A tryptophan in a cysteine-rich loop marks one end of this site on a radical SAM protein from Streptococcus. Beside it lies a hydrophobic helical surface, fringed with lysines and arginines.

Target sequence: MLIVKEMEKSLAERKQFIDKSIQHVINNNEKAFISPILYDVLISMIYKSTNRTFCDDIDPSNTLTYDVDGSKKLCFRFWGTHNSPKAESFNNKDNFEKCKNCWCRGMCLECVANVIDGYSSVISEDGEFLECSKPELMEYCIKQIIYLSKDREKLSRLVNNFRGFIRYA

Starting binder, a 74-residue miniprotein: MEDVDLRVTKFNKDGSVALEITVDDIGEHPDAGEDILDALDQLALAADEEFDVGDEFEYLNDDGNTIIVELIEV

Here is the predicted structure of the unmutated complex.
């Protein structure tokens, strides 16, 4: 549902969802569906990590995943099916011209299985870059968080409630 | 309420400016997004101070660089 929801929304509606997500996290520390843009920004703020990959879980140095028959899989999304030979090249942001020069490269996450299945709004199943609104949405999101810095109790609550939120994810 | 921005200035250890950036200019500095996010996280940790337009907040980042964060009017 999350993928369909984002793909069907205008840019203005996606910004509104960011706004609602920010208010939800400020007011609650319980799990809910929030904007994936806000999620990516807050994860990057908290872990201070920048990655050349969209997903760390398919890197065998980080994660080992096995199917019920004992065969090694890239991640749980490939249970009962074949690993994709394209997965590693799709996971490397430096393989995409627009991504390697993108200012939000270090914070952008994308499910490689969704790319392969044709469900990504960013990269086609053939590895071609689709029109990506993430730089504009991330800038908008960061600007809303900057506005909260005038009320630092709310900014602190956003970050602290999000830490509680992801503990159970 | 989109008429503010954050100016983040990172200083080299010798006191010279290594980087000065705002979110409005972030597209011109593809590697500086991390410095913006670090500044926001540090502001969140220091929650008991007022921070108005023109105020500055100073801290040391994990690499030992001095960072000055200013709330500016756009």
């Amino acid at each position: 549902m999350l993928i369909v929801k984002e793909m069907e929304k205008s840019l203005a509606e996606r910004k509104q969802f960011i706004d609602k997500s920010i208010q939800h996290v400020i007011n609650n520390n319980e799990k809910a569906f929030i904007s994936p843009i806000l999620y990516d920004v807050l994860i990057s703020m908290i872990y201070k990590s920048t990655n050349r990959t969209f997903c760390d879980d398919i890197d065998p140095s980080n994660t080992l995943t096995y199917d019920v028959d004992g065969s090694k899989k890239l991640c749980f999304r490939f249970w009962g099916t074949h690993n994709s030979p394209k997965a590693e090249s799709f996971n490397n942001k430096d393989n995409f011209e627009k991504c390697k020069n993108c200012w939000c490269r270090g914070m952008c996450l994308e499910c490689v299985a969704n790319v392969i299945d044709g469900y990504s709004s960013v990269i086609s199943e053939d590895g071609e870059f689709l029109e990506c609104s993430k730089p504009e949405l991330m800038e908008y999101c960061i600007k809303q968080i900057i506005y909260l810095s005038k009320d630092r109790e709310k900014l602190s609550r956003l970050v602290n409630n999000f830490r509680g939120f992801i503990r159970y994810a | 309420m989109e008429d503010v921005d954050l100016r983040v200035t990172k200083f080299n250890k010798d006191g010279s400016v290594a980087l000065e950036i705002t979110v409005d200019d972030i597209g011109e500095h593809p590697d500086a997004g991390e410095d913006i996010l670090d500044a926001l996280d540090q502001l969140a940790l220091a929650a008991d101070e007022e921070f108005d337009v023109g105020d500055e907040f100073e801290y040391l980042n994990d690499d030992g660089n001095t960072i000055i964060v200013e709330l500016i009017e756009v």

Nobody has measured binding here; every structure and outcome comes from a computational prediction.

The binder's second helix does much of the initial work. Its L37, L40 and A44 cover the target's hydrophobic surface, while D38 and D41 pair with target K48. From the first helix, V23 meets target I142 and I146, and I26 reaches the tryptophan, W103. This design is our first parent, and mutations always refer to the binder.

Carrying L37M, A47S and L71F, the binder is predicted to be no different in strength from the parent. Methionine 37 touches the same target residues as leucine did, S44, M45, M107 and I142, so this patch seems to accept either greasy side chain. Serine 47 stays peripheral, and position 71 shifts from target K150 to S149. The parent stays.

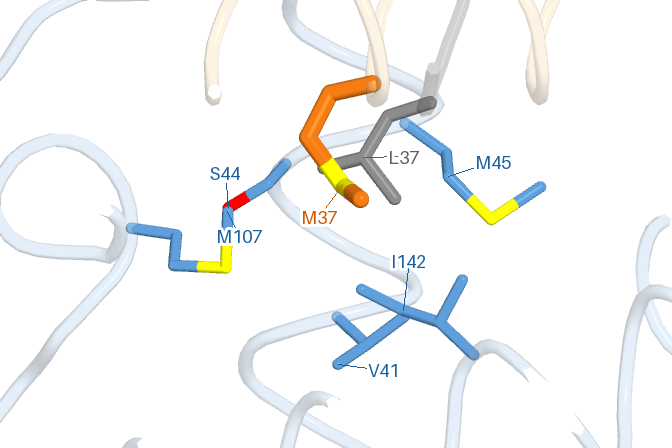
L37M beside target M45, M107 and I142, with the old side chain gray, the new one orange and target residues blue. In every panel, a dashed line is a polar contact in that particular model; the text goes by what most predictions agree on, which may be fewer bonds.

For L40I, D41E and E49D together, the prediction is a neutral change, and none is kept. Position 40 trades target I145 for M45 while holding I146. The longer acid at 41 still pairs with target K48 and R163, and position 49 keeps its backbone hydrogen bond to target R152. The chemistry is largely conserved.

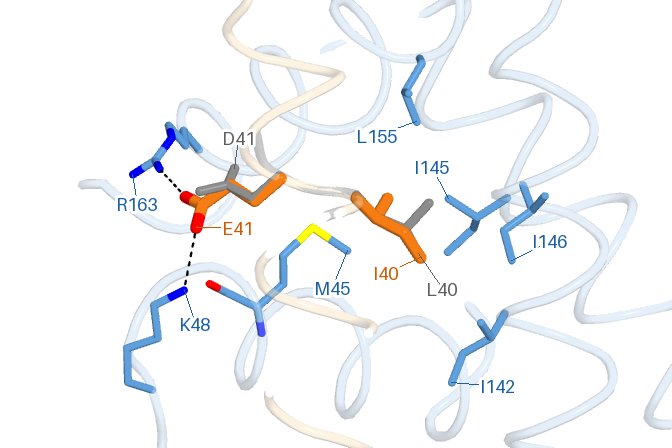
D41E and L40I near target M45, K48, I146 and R163.

L43M, applied alone, yields a binder modelled as equivalent to the parent. Leucine only grazes target S149, R152 and L155, whereas the flexible methionine settles against L155. Binder F51 loses its contact with target R152, perhaps offsetting that gain, and the parent stands.

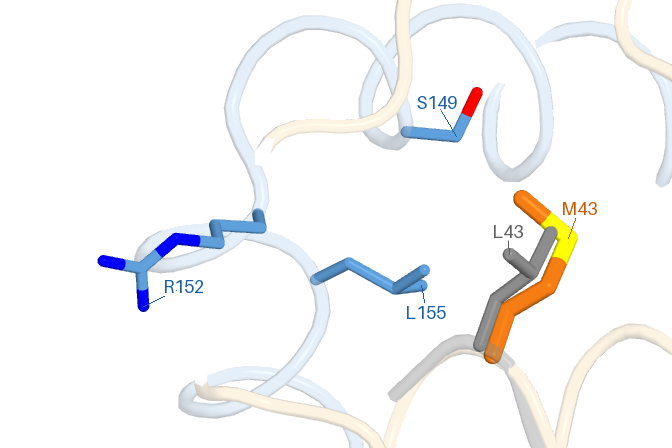
L43M with target S149, R152 and L155.

With the parent as baseline, D31S, A47D and F51Y leave predicted affinity where it was. Serine 31 finds a hydrogen bond to target R105 where aspartate had no lasting partner, but that brings no evident net benefit. Aspartate 47 remains marginal, and tyrosine 51 leans on target R152 as phenylalanine did. The set is dropped.

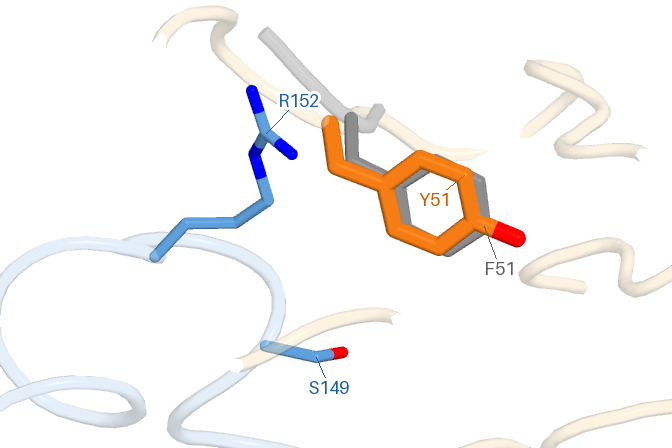
F51Y next to target S149 and R152.

The N61D substitution is neutral for computed affinity and is left behind. Neither side chain on this third strand engages the target consistently, so the added charge has no obvious partner.

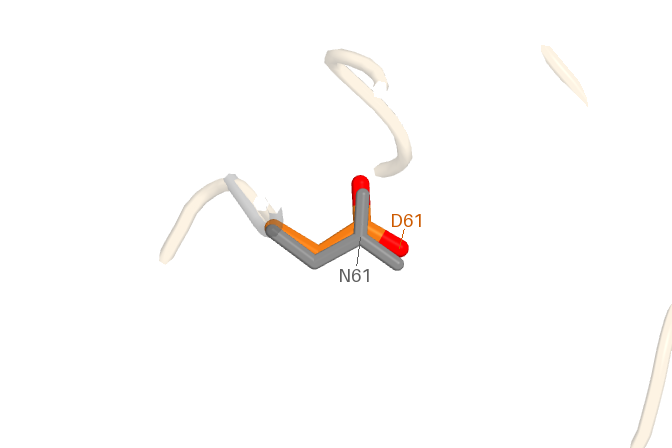
N61D, with no target residue close enough to draw.

With E49K applied, binding is expected to be maintained. Reversing a charge beside target R152 sounds drastic, but this loop residue bonds through its backbone, which lysine does equally well. The parent is unchanged.

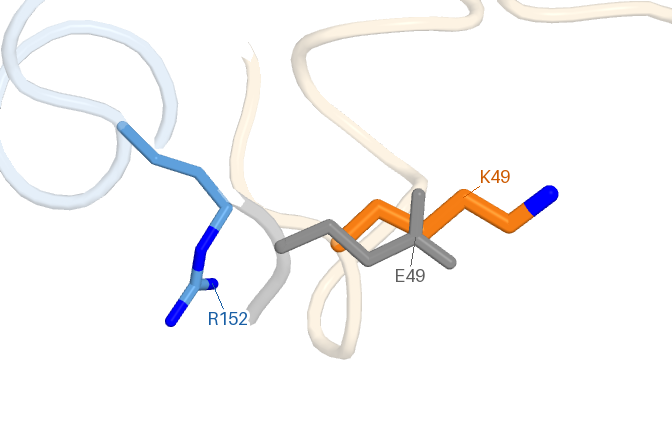
E49K beside target R152.

Carrying E34N, D41P and A47L, the mutant is predicted to bind more weakly than the parent, and is discarded. Position 34 loses its hydrogen bond to target T50, and position 41 its salt bridges to K48 and R163. Leucine 47 gains contacts with target S149, R152 and L155, but binder L37 slips off target M45 and I142. I suspect proline, which lacks an amide hydrogen, disturbs the middle of the helix, though the three effects cannot be separated.

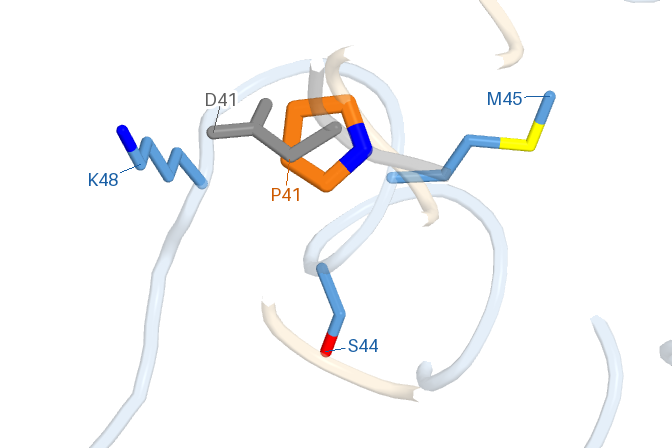
D41P near target S44, M45 and K48, with the old binder laid onto the new pose.

The forecast for D24S, L43M and E50D is an improvement. Aspartate 24 paired with target K143 but also sat near the like-charged E139; serine hydrogen-bonds to K143 without that repulsion. Methionine 43 lies against target S149 and L155. Aspartate 50, replacing a glutamate that hardly reached the target, contacts K150 and bonds to the backbone of R152, while binder F51 gains a main-chain hydrogen bond with target S149. Since L43M alone was neutral, the gain presumably needs at least one of its companions. All three pass into the new parent.

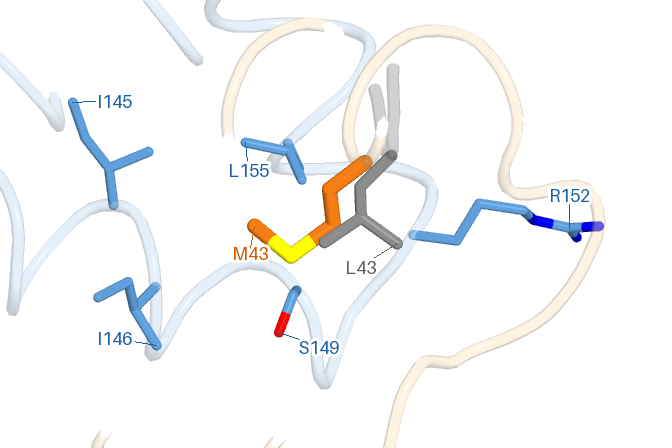
L43M among target I145, I146, S149, R152 and L155.

V23E, I36E and D52Q, applied to this parent, yield a far looser binder by prediction, and are rejected. The model cannot place this mutant reliably, so I have no new contacts to read. Valine 23 was nestled against target I142, K143 and I146, while I36 skimmed I142 and D52 skimmed K150. Putting two carboxylates by hydrophobic surface, where they would have to shed water, is a plausible cause.

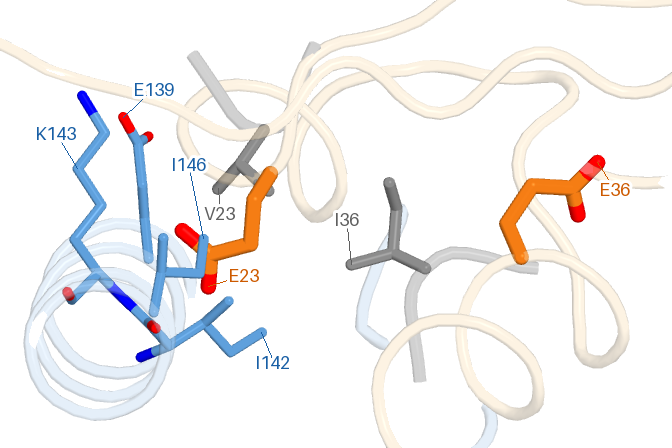
V23E and I36E near target E139, I142, K143 and I146, with the mutant laid onto the earlier design's pose.

Against the same parent, D41S raises predicted affinity. Serine gives up the salt bridge to target K48 but still touches it and M45, and now hydrogen-bonds to the backbone of M45. Binder A44 also gains target M45, and binder L45 reaches target I46 and V159. My inference is that this spot favors a neutral side chain able to donate a hydrogen bond, which neither the acids nor proline can offer. This mutant becomes the parent.

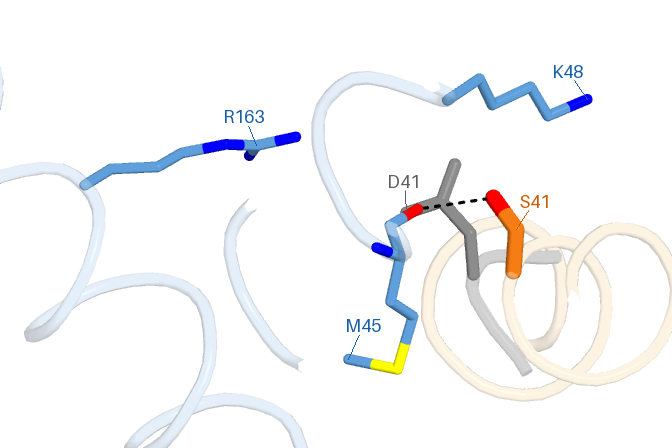
D41S with target M45, K48 and R163.

The M1P substitution has no appreciable effect on modelled affinity and is not retained. In this parent the terminal methionine only brushes target Y147, and proline is similarly loose beside Q144 and Y147, although binder E2 now rests against Y147.

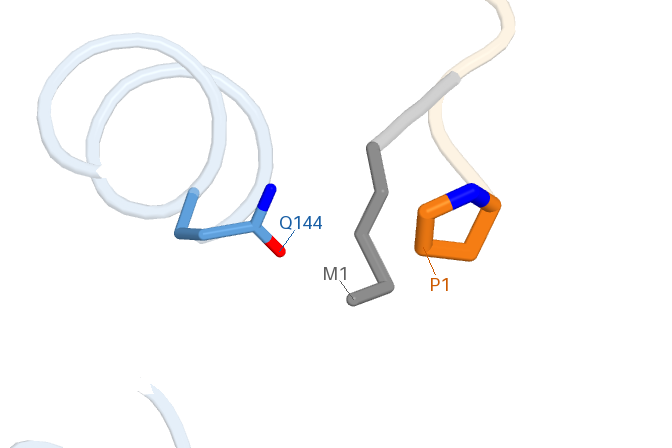
M1P near target Q144, with the old binder laid onto the new pose.

With G33L, S41N and L45M applied, predicted binding is enhanced. Glycine 33 had no side chain to offer target W103; leucine fills the space against W103, G106 and M107, and binder P30 also meets the tryptophan. Asparagine 41 remains a neutral donor and bonds to the backbones of both target M45 and I46. Methionine 45 keeps target V159 but loses I46. The added burial and hydrogen bonding are both credible explanations, though neither is isolated. All three mutations are carried forward.

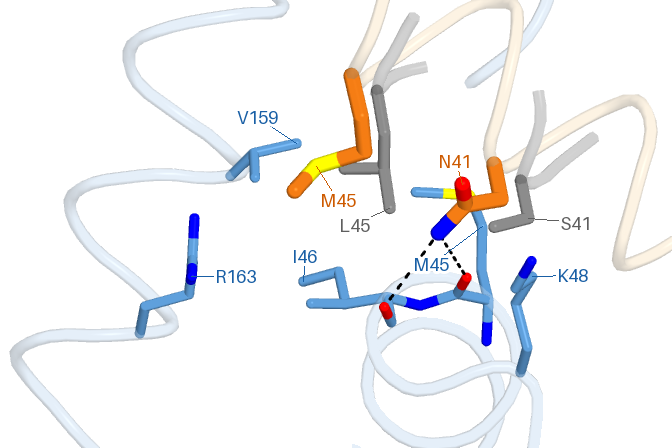
S41N and L45M near target M45, I46, K48, V159 and R163.

Carrying E2I, E34D and D38P, the binder is probably no stronger or weaker than its parent, according to the model. Isoleucine 2 lies against target K143, Q144 and Y147, where glutamate made only glancing contacts. Position 34 loses target T50 and position 38 its salt bridge to K48, while binder P30 and D31 pick up target R105. Gains and losses may cancel, and the parent stays.

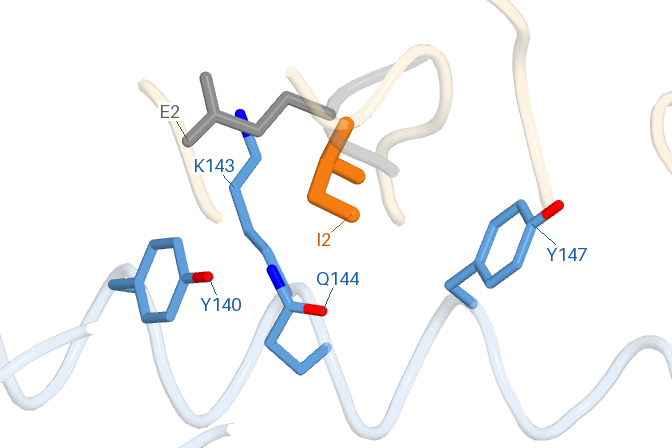
E2I with target Y140, K143, Q144 and Y147.

For E49L, D62L and L71E, the prediction is a large setback. Position 49 had little contact to lose, but leucine 62 abandons a salt bridge to target K48. Glutamate 71 swaps packing against target K150 for a salt bridge to R152. Elsewhere, binder V4, V23 and S24 lose target Y147, I142 and K143 respectively, which suggests the binder has shifted. No single mutation can be blamed, and none is kept.

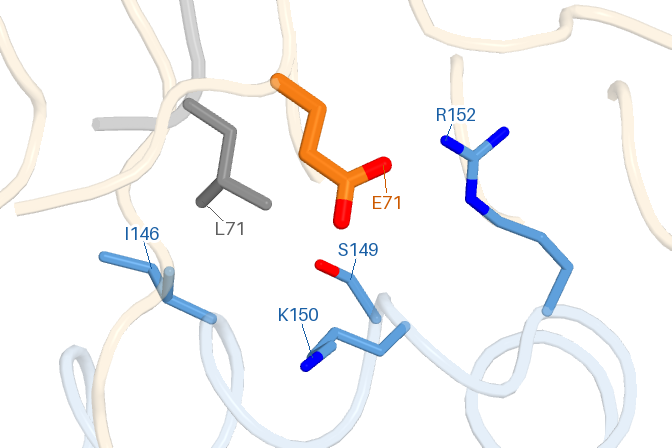
L71E near target I146, S149, K150 and R152.

M43L, M45A and A47P together yield a binder computed to match the parent. Leucine 43 keeps target S149 and the backbone bond to R152 but loses I145 and I146. Alanine 45 no longer reaches target V159, while proline 47 adds a backbone bond to R152. The contacts do not really explain why the lost packing costs so little. The parent is retained.

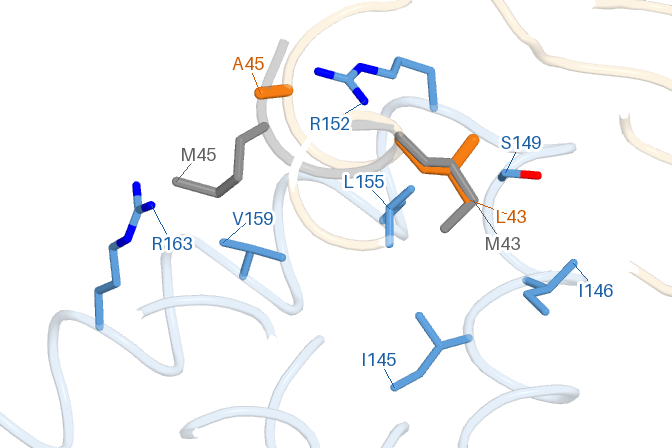
M43L and M45A near target I145, I146, S149, R152, L155 and V159.

The best design overall therefore carries D24S, G33L, S41N (by way of D41S), L43M, L45M and E50D. It is predicted to bind far better than the start, with a confidently modelled interface.

Final sequence: MEDVDLRVTKFNKDGSVALEITVSDIGEHPDALEDILDALNQMAMAADEDFDVGDEFEYLNDDGNTIIVELIEV

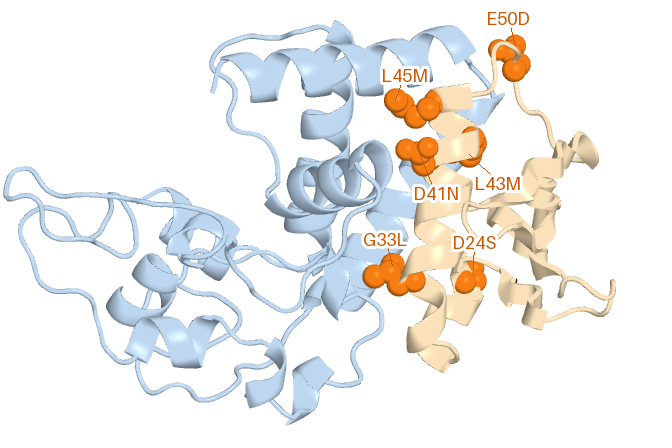
The whole final complex, with the target pale blue, the binder pale orange and side chains that differ from the start as orange spheres.

For this target, the predictions favor a hydrophobic helical face: leucine at binder position 33 against target W103, aliphatic side chains at 37 and 40 over target M45, and valine at 23 against target I142 and I146. Binder positions 43 and 45 tolerate some variation in nonpolar size. The clearest single preference is at 41, for a neutral donor to the target backbone, such as serine or asparagine, over aspartate. At the rim, the favored design has serine at 24 by target K143, aspartate at 50 by the R152 backbone, and acids at 38 and 62 by K48. Changes at binder positions 1, 49 and 61 can be made with little predicted effect. Changes to avoid, each seen only in combination, are acids at 23 and 36, proline at 41, and losing the acid at 62 while putting one at 71.